# Mutating a nanobody against a RelE/ParE family toxin

The target is a type II toxin-antitoxin system RelE/ParE family toxin from the PVC group.

Target sequence: MKRKITFYETAEGASPVEKFLRKQTVQVRKAVAAGFMHIQNDTNPEHLFRKMTATDGLWEIRIKQGGNIFRLLCFFHGSELIVVASGFQKKTQKTPRQEIKTAEARKKDYFRRQAQ

Starting nanobody (numbered sequentially, like the target): QVQLVESGGGLVQAGGSLRLSCAASGFTSDNYIVYWYRQAPGKEREWVAAIFPNLDVTEYADSVKGRFTISRDNAKNTVYLQMNSLKPEDTAVYYCYVQNRGEYWGQGTQVTVSA

The two are predicted to dock like this:
């Protein structure tokens, strides 16, 4: 395995991405898990996992399921750990700036607490 | 003190079944992803199956889909790998693995499938 994936947790131990995904169907959650395994094994298609331009080091995981697109914003901790910071369903082709701001804030919180 | 202990390996004829166990202790929660990997002689360690408790789903490598089932008993903090319809190419040392604020590997359990 070339990479590892984990979920961002707040200081209180909550995982916003887990909460988002548990509201989705089992088919969506299974598609997300399959995508994670491809990324971790470096066998993913390029479009599934891409670096986002004009962000503070965010990457995007794109999961298609049942005609819908689900997007997970994540960042690297070192070279091998991927931390999933936010998730949302794409209703349009654009990533809301609010989701990027949320993921960047969670990245900052994550590294602040790692240094403790 | 985090520990992972595999058990249940052995010798079995092709077409047979085995159930591997991975007993976990020392974790602060039970929502961590548990993976099974295997390593055949002279080969790199390869992923076999994963259970995602926070998503309530499982995933499998293509080579084992439909034959292997990963499951978890939360009361025992134990993850199982049920291996059915075993083939000689399933012969390997099987490892459980957890990534949770660090990397944790078990010591492995040998599975040998004779023709």

Nothing here is measured: all structures and effects on binding are computed predictions.

## L55W, V57Q, E59Y

In this model, L55W, V57Q and E59Y appear to leave the binder no better or worse at binding the target. All three sit in CDR2. W55 picks up target E18 but loses target F7 and the backbone hydrogen bond to R29, while Q57 keeps valine's contacts. Y59 gives up the salt bridge to target K30 and packs against A34 and M37. New hydrogen bonds from CDR1 may offset the losses. The starting design stays.

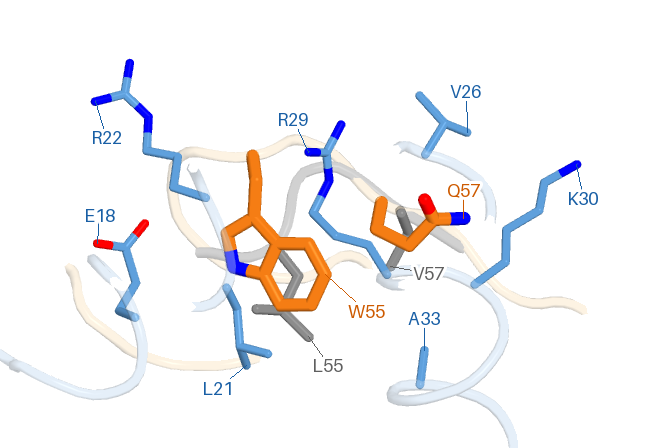
L55W and V57Q near target E18, L21, R29 and K30, with old side chains gray, new ones orange and target residues blue. Each close-up shows one of several predicted models, with close polar atoms joined by dashes; only those that persist from model to model count as bonds in the text.

## Y32R, I33T, N54F, R101I

As for Y32R, I33T, N54F and R101I, the binder ends up with worse predicted binding. F54 in CDR2 adds packing against target F7 but loses the backbone hydrogen bond to target R22. Positions 32, 33 and 101 have little contact to lose. The missing bond may matter, but no single mutation can be blamed. The set is dropped.

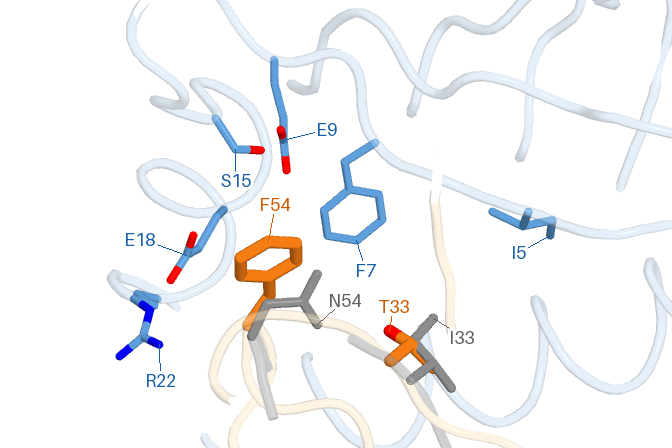
N54F and I33T near target I5, F7, E18 and R22.

## Y35W, F52L, N54D

When Y35W, F52L and N54D are modeled, the complex is strongly destabilized, and no reliable pose emerges. Originally, Y35 in CDR1 packs against target M37 and hydrogen-bonds to Q40, while F52 in CDR2 covers target A33 and F36. Changing both rings plausibly spoils the fit to that helix, and D54 could add repulsion from target E18. None is kept.

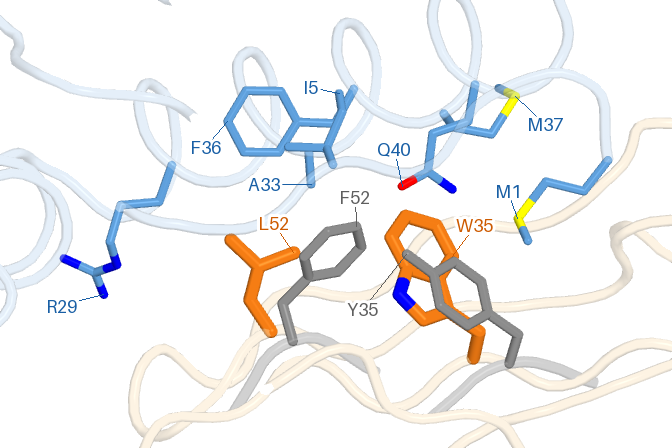
Y35W and F52L near target A33, F36, M37 and Q40.

## Y35R, F52V, L55P, R101K

Re: Y35R, F52V, L55P and R101K, the binder is predicted to hold the target far more loosely. There is no dependable pose to inspect, but the mutations remove both aromatic rings and the leucine that lies against target F7, L21 and R29. Losing that much hydrophobic packing is a likely cause. The starting design stays.

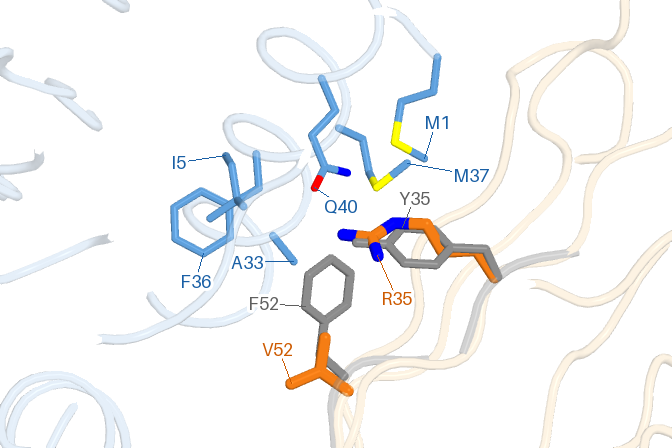
Y35R and F52V near target A33, F36, M37 and Q40, with the variant overlaid on the earlier pose.

## I33L, Y35H, A50D

If I had to sum up the prediction for I33L, Y35H and A50D, it'd be "much worse". The model cannot place this variant with confidence. Histidine may be too short to reach target Q40 as tyrosine does, and D50 would put a charge beside the hydrophobic target M37. All three are discarded.

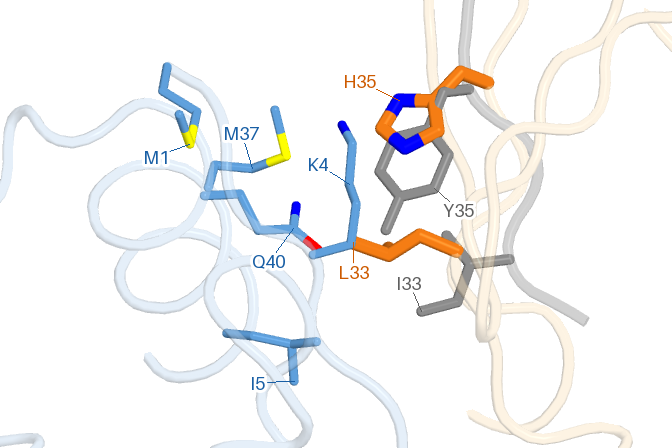
Y35H and I33L near target I5, M37 and Q40.

## Y32R, I33T, N54P, N100R

Next come Y32R, I33T, N54P and N100R, and the result is a looser predicted binder than the best design so far. Its pose is uncertain. Of the four original residues, only N54 has substantial contacts, with target E18 and R22, so proline may be distorting a useful stretch of CDR2. The set is dropped.

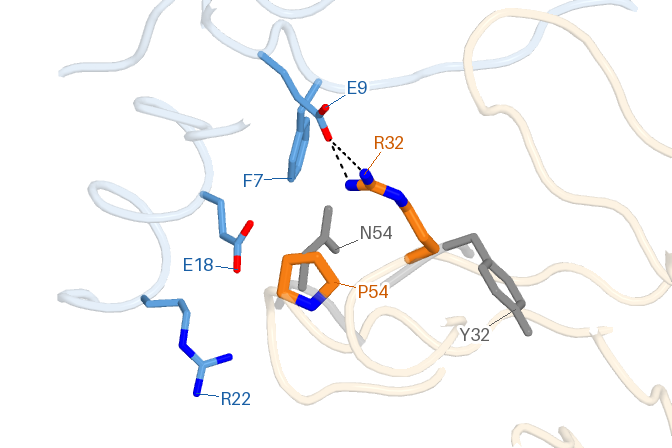
N54P and Y32R near target F7, E9, E18 and R22.

## Y35W

In this model, Y35W appears to leave the binder worse at binding the target. Tryptophan still packs against target M37 and Q40, but the hydrogen bond to Q40 disappears. Since this is the only mutation, it suggests that an aromatic ring is not enough here and that tyrosine's hydroxyl or size matters. Y35 stays.

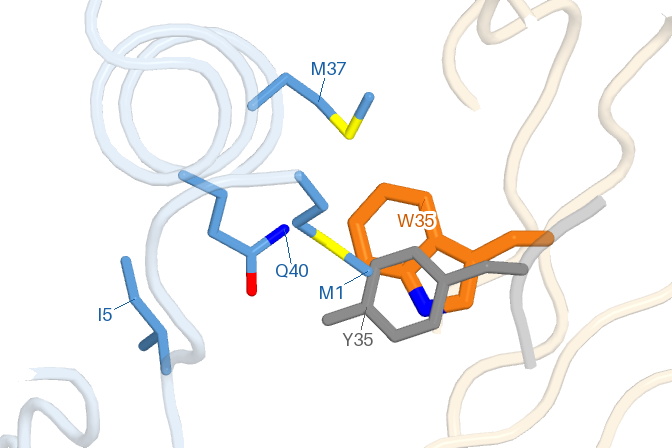
Y35W near target M37 and Q40.

## E59W

As for E59W, the binder is predicted to bind about as well as before. W59 keeps contact with target A33 but loses A34 and the K30 salt bridge, while binder S29 gains a hydrogen bond to target E9. As with E59Y, the bridge looks replaceable. With no clear gain, E59 is retained.

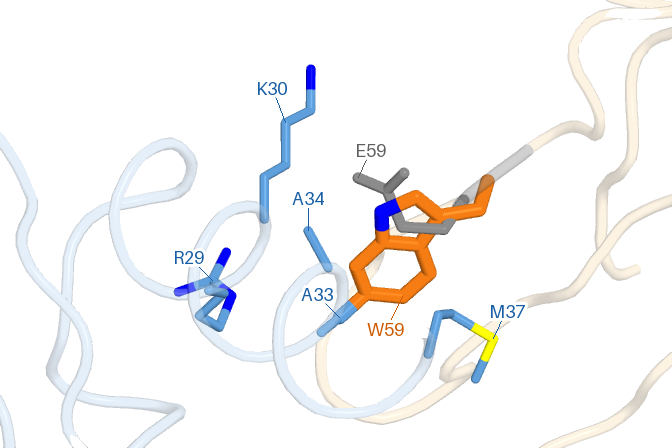
E59W near target K30, A33 and A34.

## G102N

When G102N is modeled, the complex is greatly stabilized. The CDR3 glycine has no steady contact, and asparagine only grazes target K4, which hardly explains the effect. Elsewhere, binder N31 gains hydrogen bonds to target T6 and the F7 backbone, and binder A50 packs against target M37. Replacing a flexible glycine may help the loops settle against the target's strand. This becomes the best design so far.

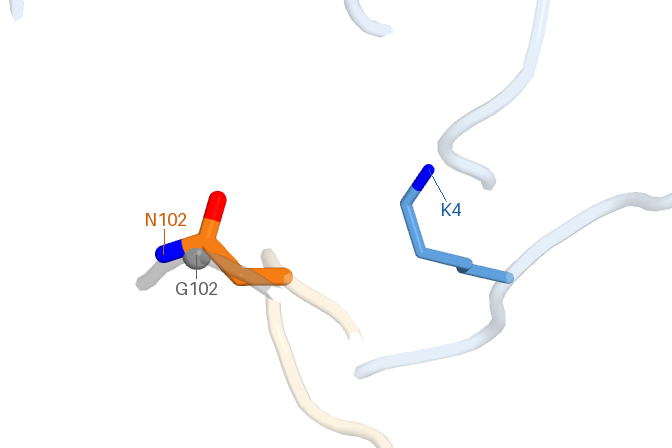
G102N beside target K4.

## I33V, P53L, N100T

Re: I33V, P53L and N100T, the binder is predicted to grip the target more tightly. P53 in CDR2 only brushes target R22, whereas L53 makes a backbone hydrogen bond to it, perhaps because the loop is freed from proline's constraint. V33 and T100 shed only marginal contacts, and binder R101 gains a hydrogen bond to target Y110. The credit cannot be divided, and all three are carried forward.

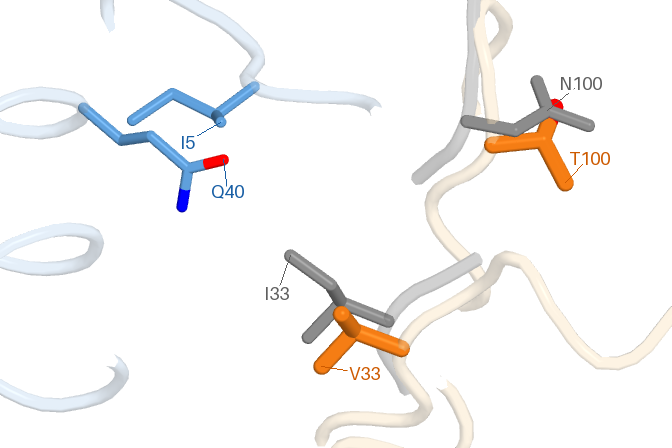
N100T and I33V with target I5 and Q40.

## Y35E, F52L, V57I, T58H

My summary of the prediction for Y35E, F52L, V57I and T58H is "far worse". No trustworthy pose is found. Both rings that cover target M37 are gone, one replaced by a charge. V57 and T58, which contact target K30, change too, so the cause is not isolated. None is kept.

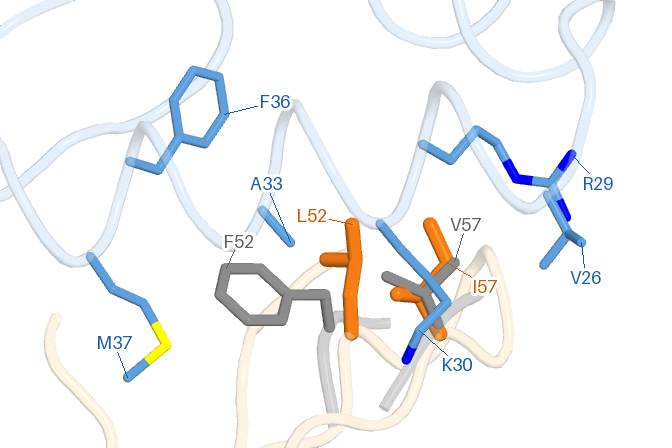
V57I and F52L near target R29, K30, A33 and M37, with the variant overlaid on the earlier pose.

## Y32R

With Y32R under evaluation, the result is about as tight a predicted binder as the best design so far. Neither side chain at this CDR1 position touches the target steadily, which probably explains the tolerance. Binder Y97 loses target M1 and binder R101 loses target Y110, at no evident cost. Y32 stays.

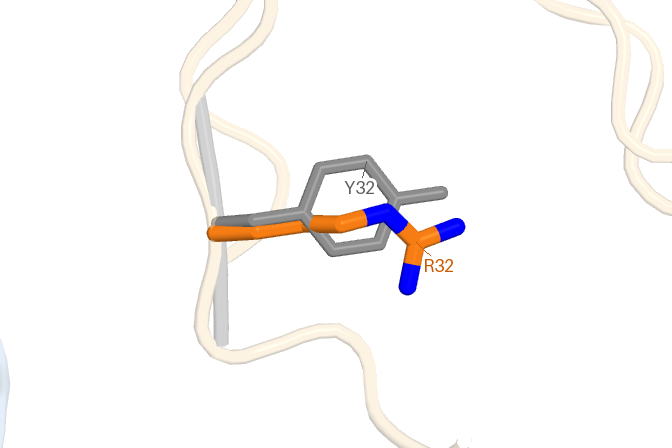
Y32R, with no target residue close enough to draw.

## S29Y, Y35R, F52H

In this model, S29Y, Y35R and F52H appear to leave the binder much worse at binding the target. R35 still packs against target M1 and M37 but loses the Q40 hydrogen bond, echoing Y35W. The smaller, more polar H52 keeps target A33 but loses M37, and Y29 makes no steady contact. A poorer fit to the helix is the likely problem, and the set is dropped.

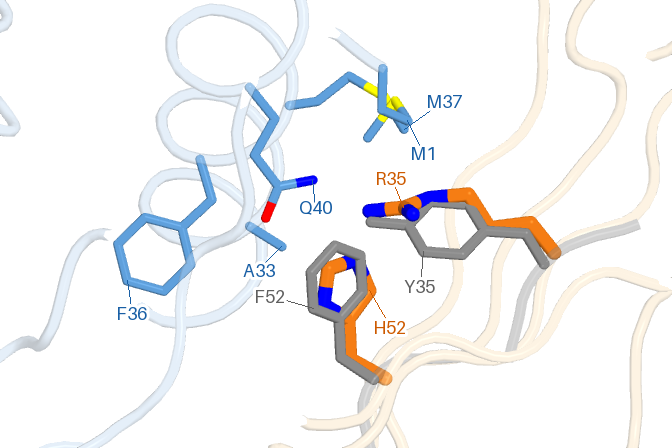
Y35R and F52H near target M1, A33, M37 and Q40.

## D30N, Y32R, V33T, Y97Q

As for D30N, Y32R, V33T and Y97Q, the binder ends up with better predicted binding. The contacts explain little: N30 in CDR1 grazes target E18 and R22, Q97 gives up tyrosine's packing against target M1, and R32 and T33 touch nothing steadily. Binder F52 does regain target F36. Removing a negative charge near target E18 might help, but only Y32R has been tested alone, and it was neutral. All four are carried forward.

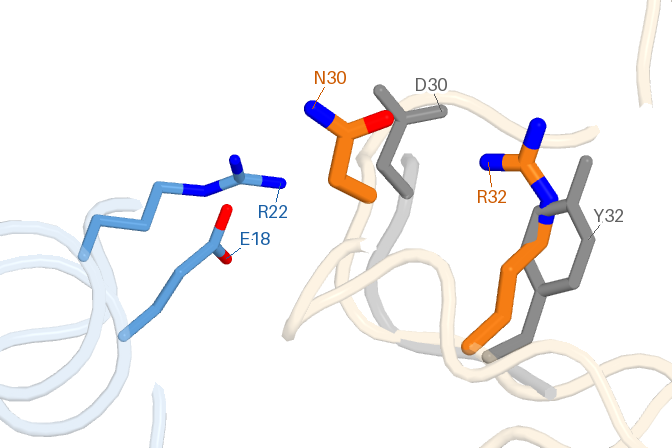
D30N and Y32R near target E18 and R22.

## N31S

When N31S is modeled, the complex is destabilized. N31 in CDR1 packs against target F7 and E9 and hydrogen-bonds to both E9 and the F7 backbone. Serine bonds to target E9 and E18 but loses F7, and binder Q99 loses its bond to the target I5 backbone. The amide seems to anchor the binder to this strand in a way the shorter hydroxyl cannot. N31 stays.

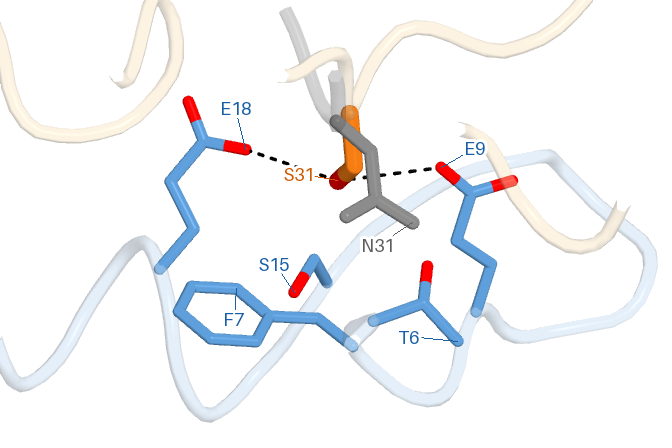
N31S near target F7, E9 and E18.

## N31H, N54H, Q97V

Re: N31H, N54H and Q97V, the binder is expected to hold the target more loosely. Like serine, H31 bonds to target E18 and loses the F7 backbone. H54 adds packing against target E18, V97 has no steady contact, and binder L53 loses its bond to target R22. This fits a need for asparagine at 31, though the other mutations may contribute. None is kept.

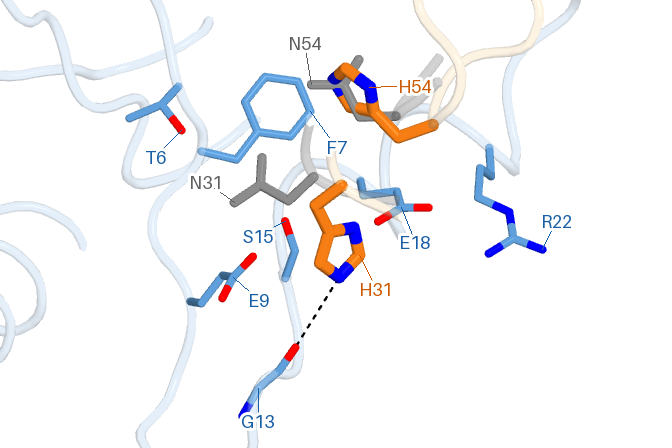
N31H and N54H near target F7, E9, E18 and R22.

## F52W

In a word, the prediction for F52W is "neutral". Tryptophan covers target A33, F36 and M37 just as phenylalanine does, so the patch appears to accept a larger ring without rewarding it. Binder L55 trades target V32 and A33 for packing against R29, and binder E59 loses its salt bridge. F52 is retained.

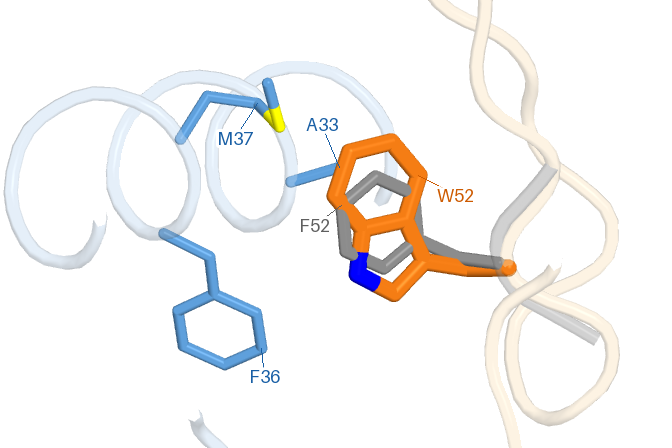
F52W against target A33, F36 and M37.

## F52V, L53G, L55Y

Here F52V, L53G and L55Y are evaluated, giving a far looser predicted binder than the best design so far. The pose shifts. L55 nestles among target F7, L21, V32, A33 and F36, whereas Y55 lies against V26, R29 and K30. V52 keeps the same partners, but G53 loses the bond to target R22, and binder S29 and N31 lose their hydrogen bonds to the target. Leaving the hydrophobic pocket may drive the shift. The set is dropped.

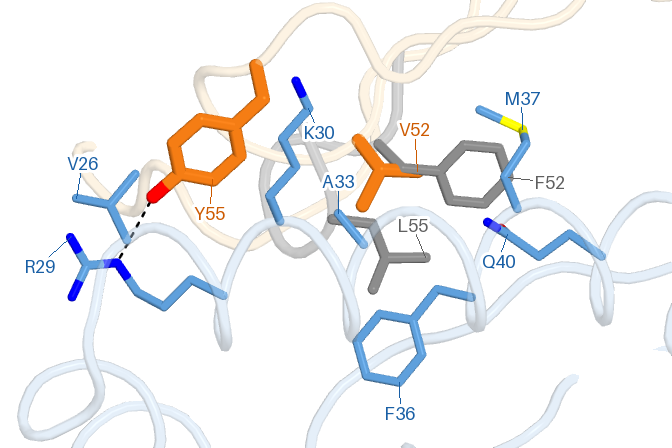
L55Y and F52V near target V26, R29, K30 and F36, with the old binder overlaid on the new pose.

## What this target wants from a binder

The best design overall carries D30N, Y32R, I33T, P53L, Y97Q, N100T and G102N. It is predicted to bind far better than the starting nanobody, with a confidently modeled interface.

Final sequence: QVQLVESGGGLVQAGGSLRLSCAASGFTSNNRTVYWYRQAPGKEREWVAAIFLNLDVTEYADSVKGRFTISRDNAKNTVYLQMNSLKPEDTAVYYCQVQTRNEYWGQGTQVTVSA

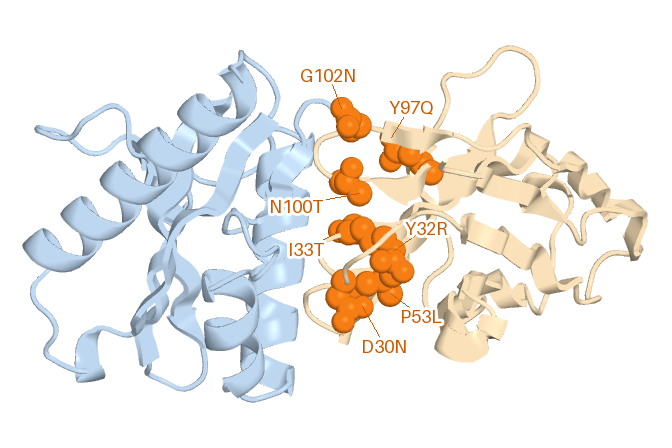
The final complex, with the target pale blue, the binder pale orange and side chains that differ from the start as orange spheres.

Against the target's helical face, the predictions favor binder Y35 bonding to target Q40, a large aromatic at 52 over target A33, F36 and M37, and leucine at 55 in the pocket by target F7 and L21. Tryptophan at 55 is tolerated in one combination. Backbone hydrogen bonds from binder 53, 55 and 58 tie CDR2 to target R22, R29 and K30.

Along the target's strand, they favor the amide of binder N31 bonding to target F7 and E9, supported by binder S29 and Q99. They also strongly prefer asparagine to glycine at binder 102, despite its minimal contact. Binder positions 32 and 59 look permissive.

The predictions argue against replacing Y35 or N31, each costly even as a lone mutation. Smaller residues at 52 and proline at 54 or 55 also look risky, though these appear only in combinations.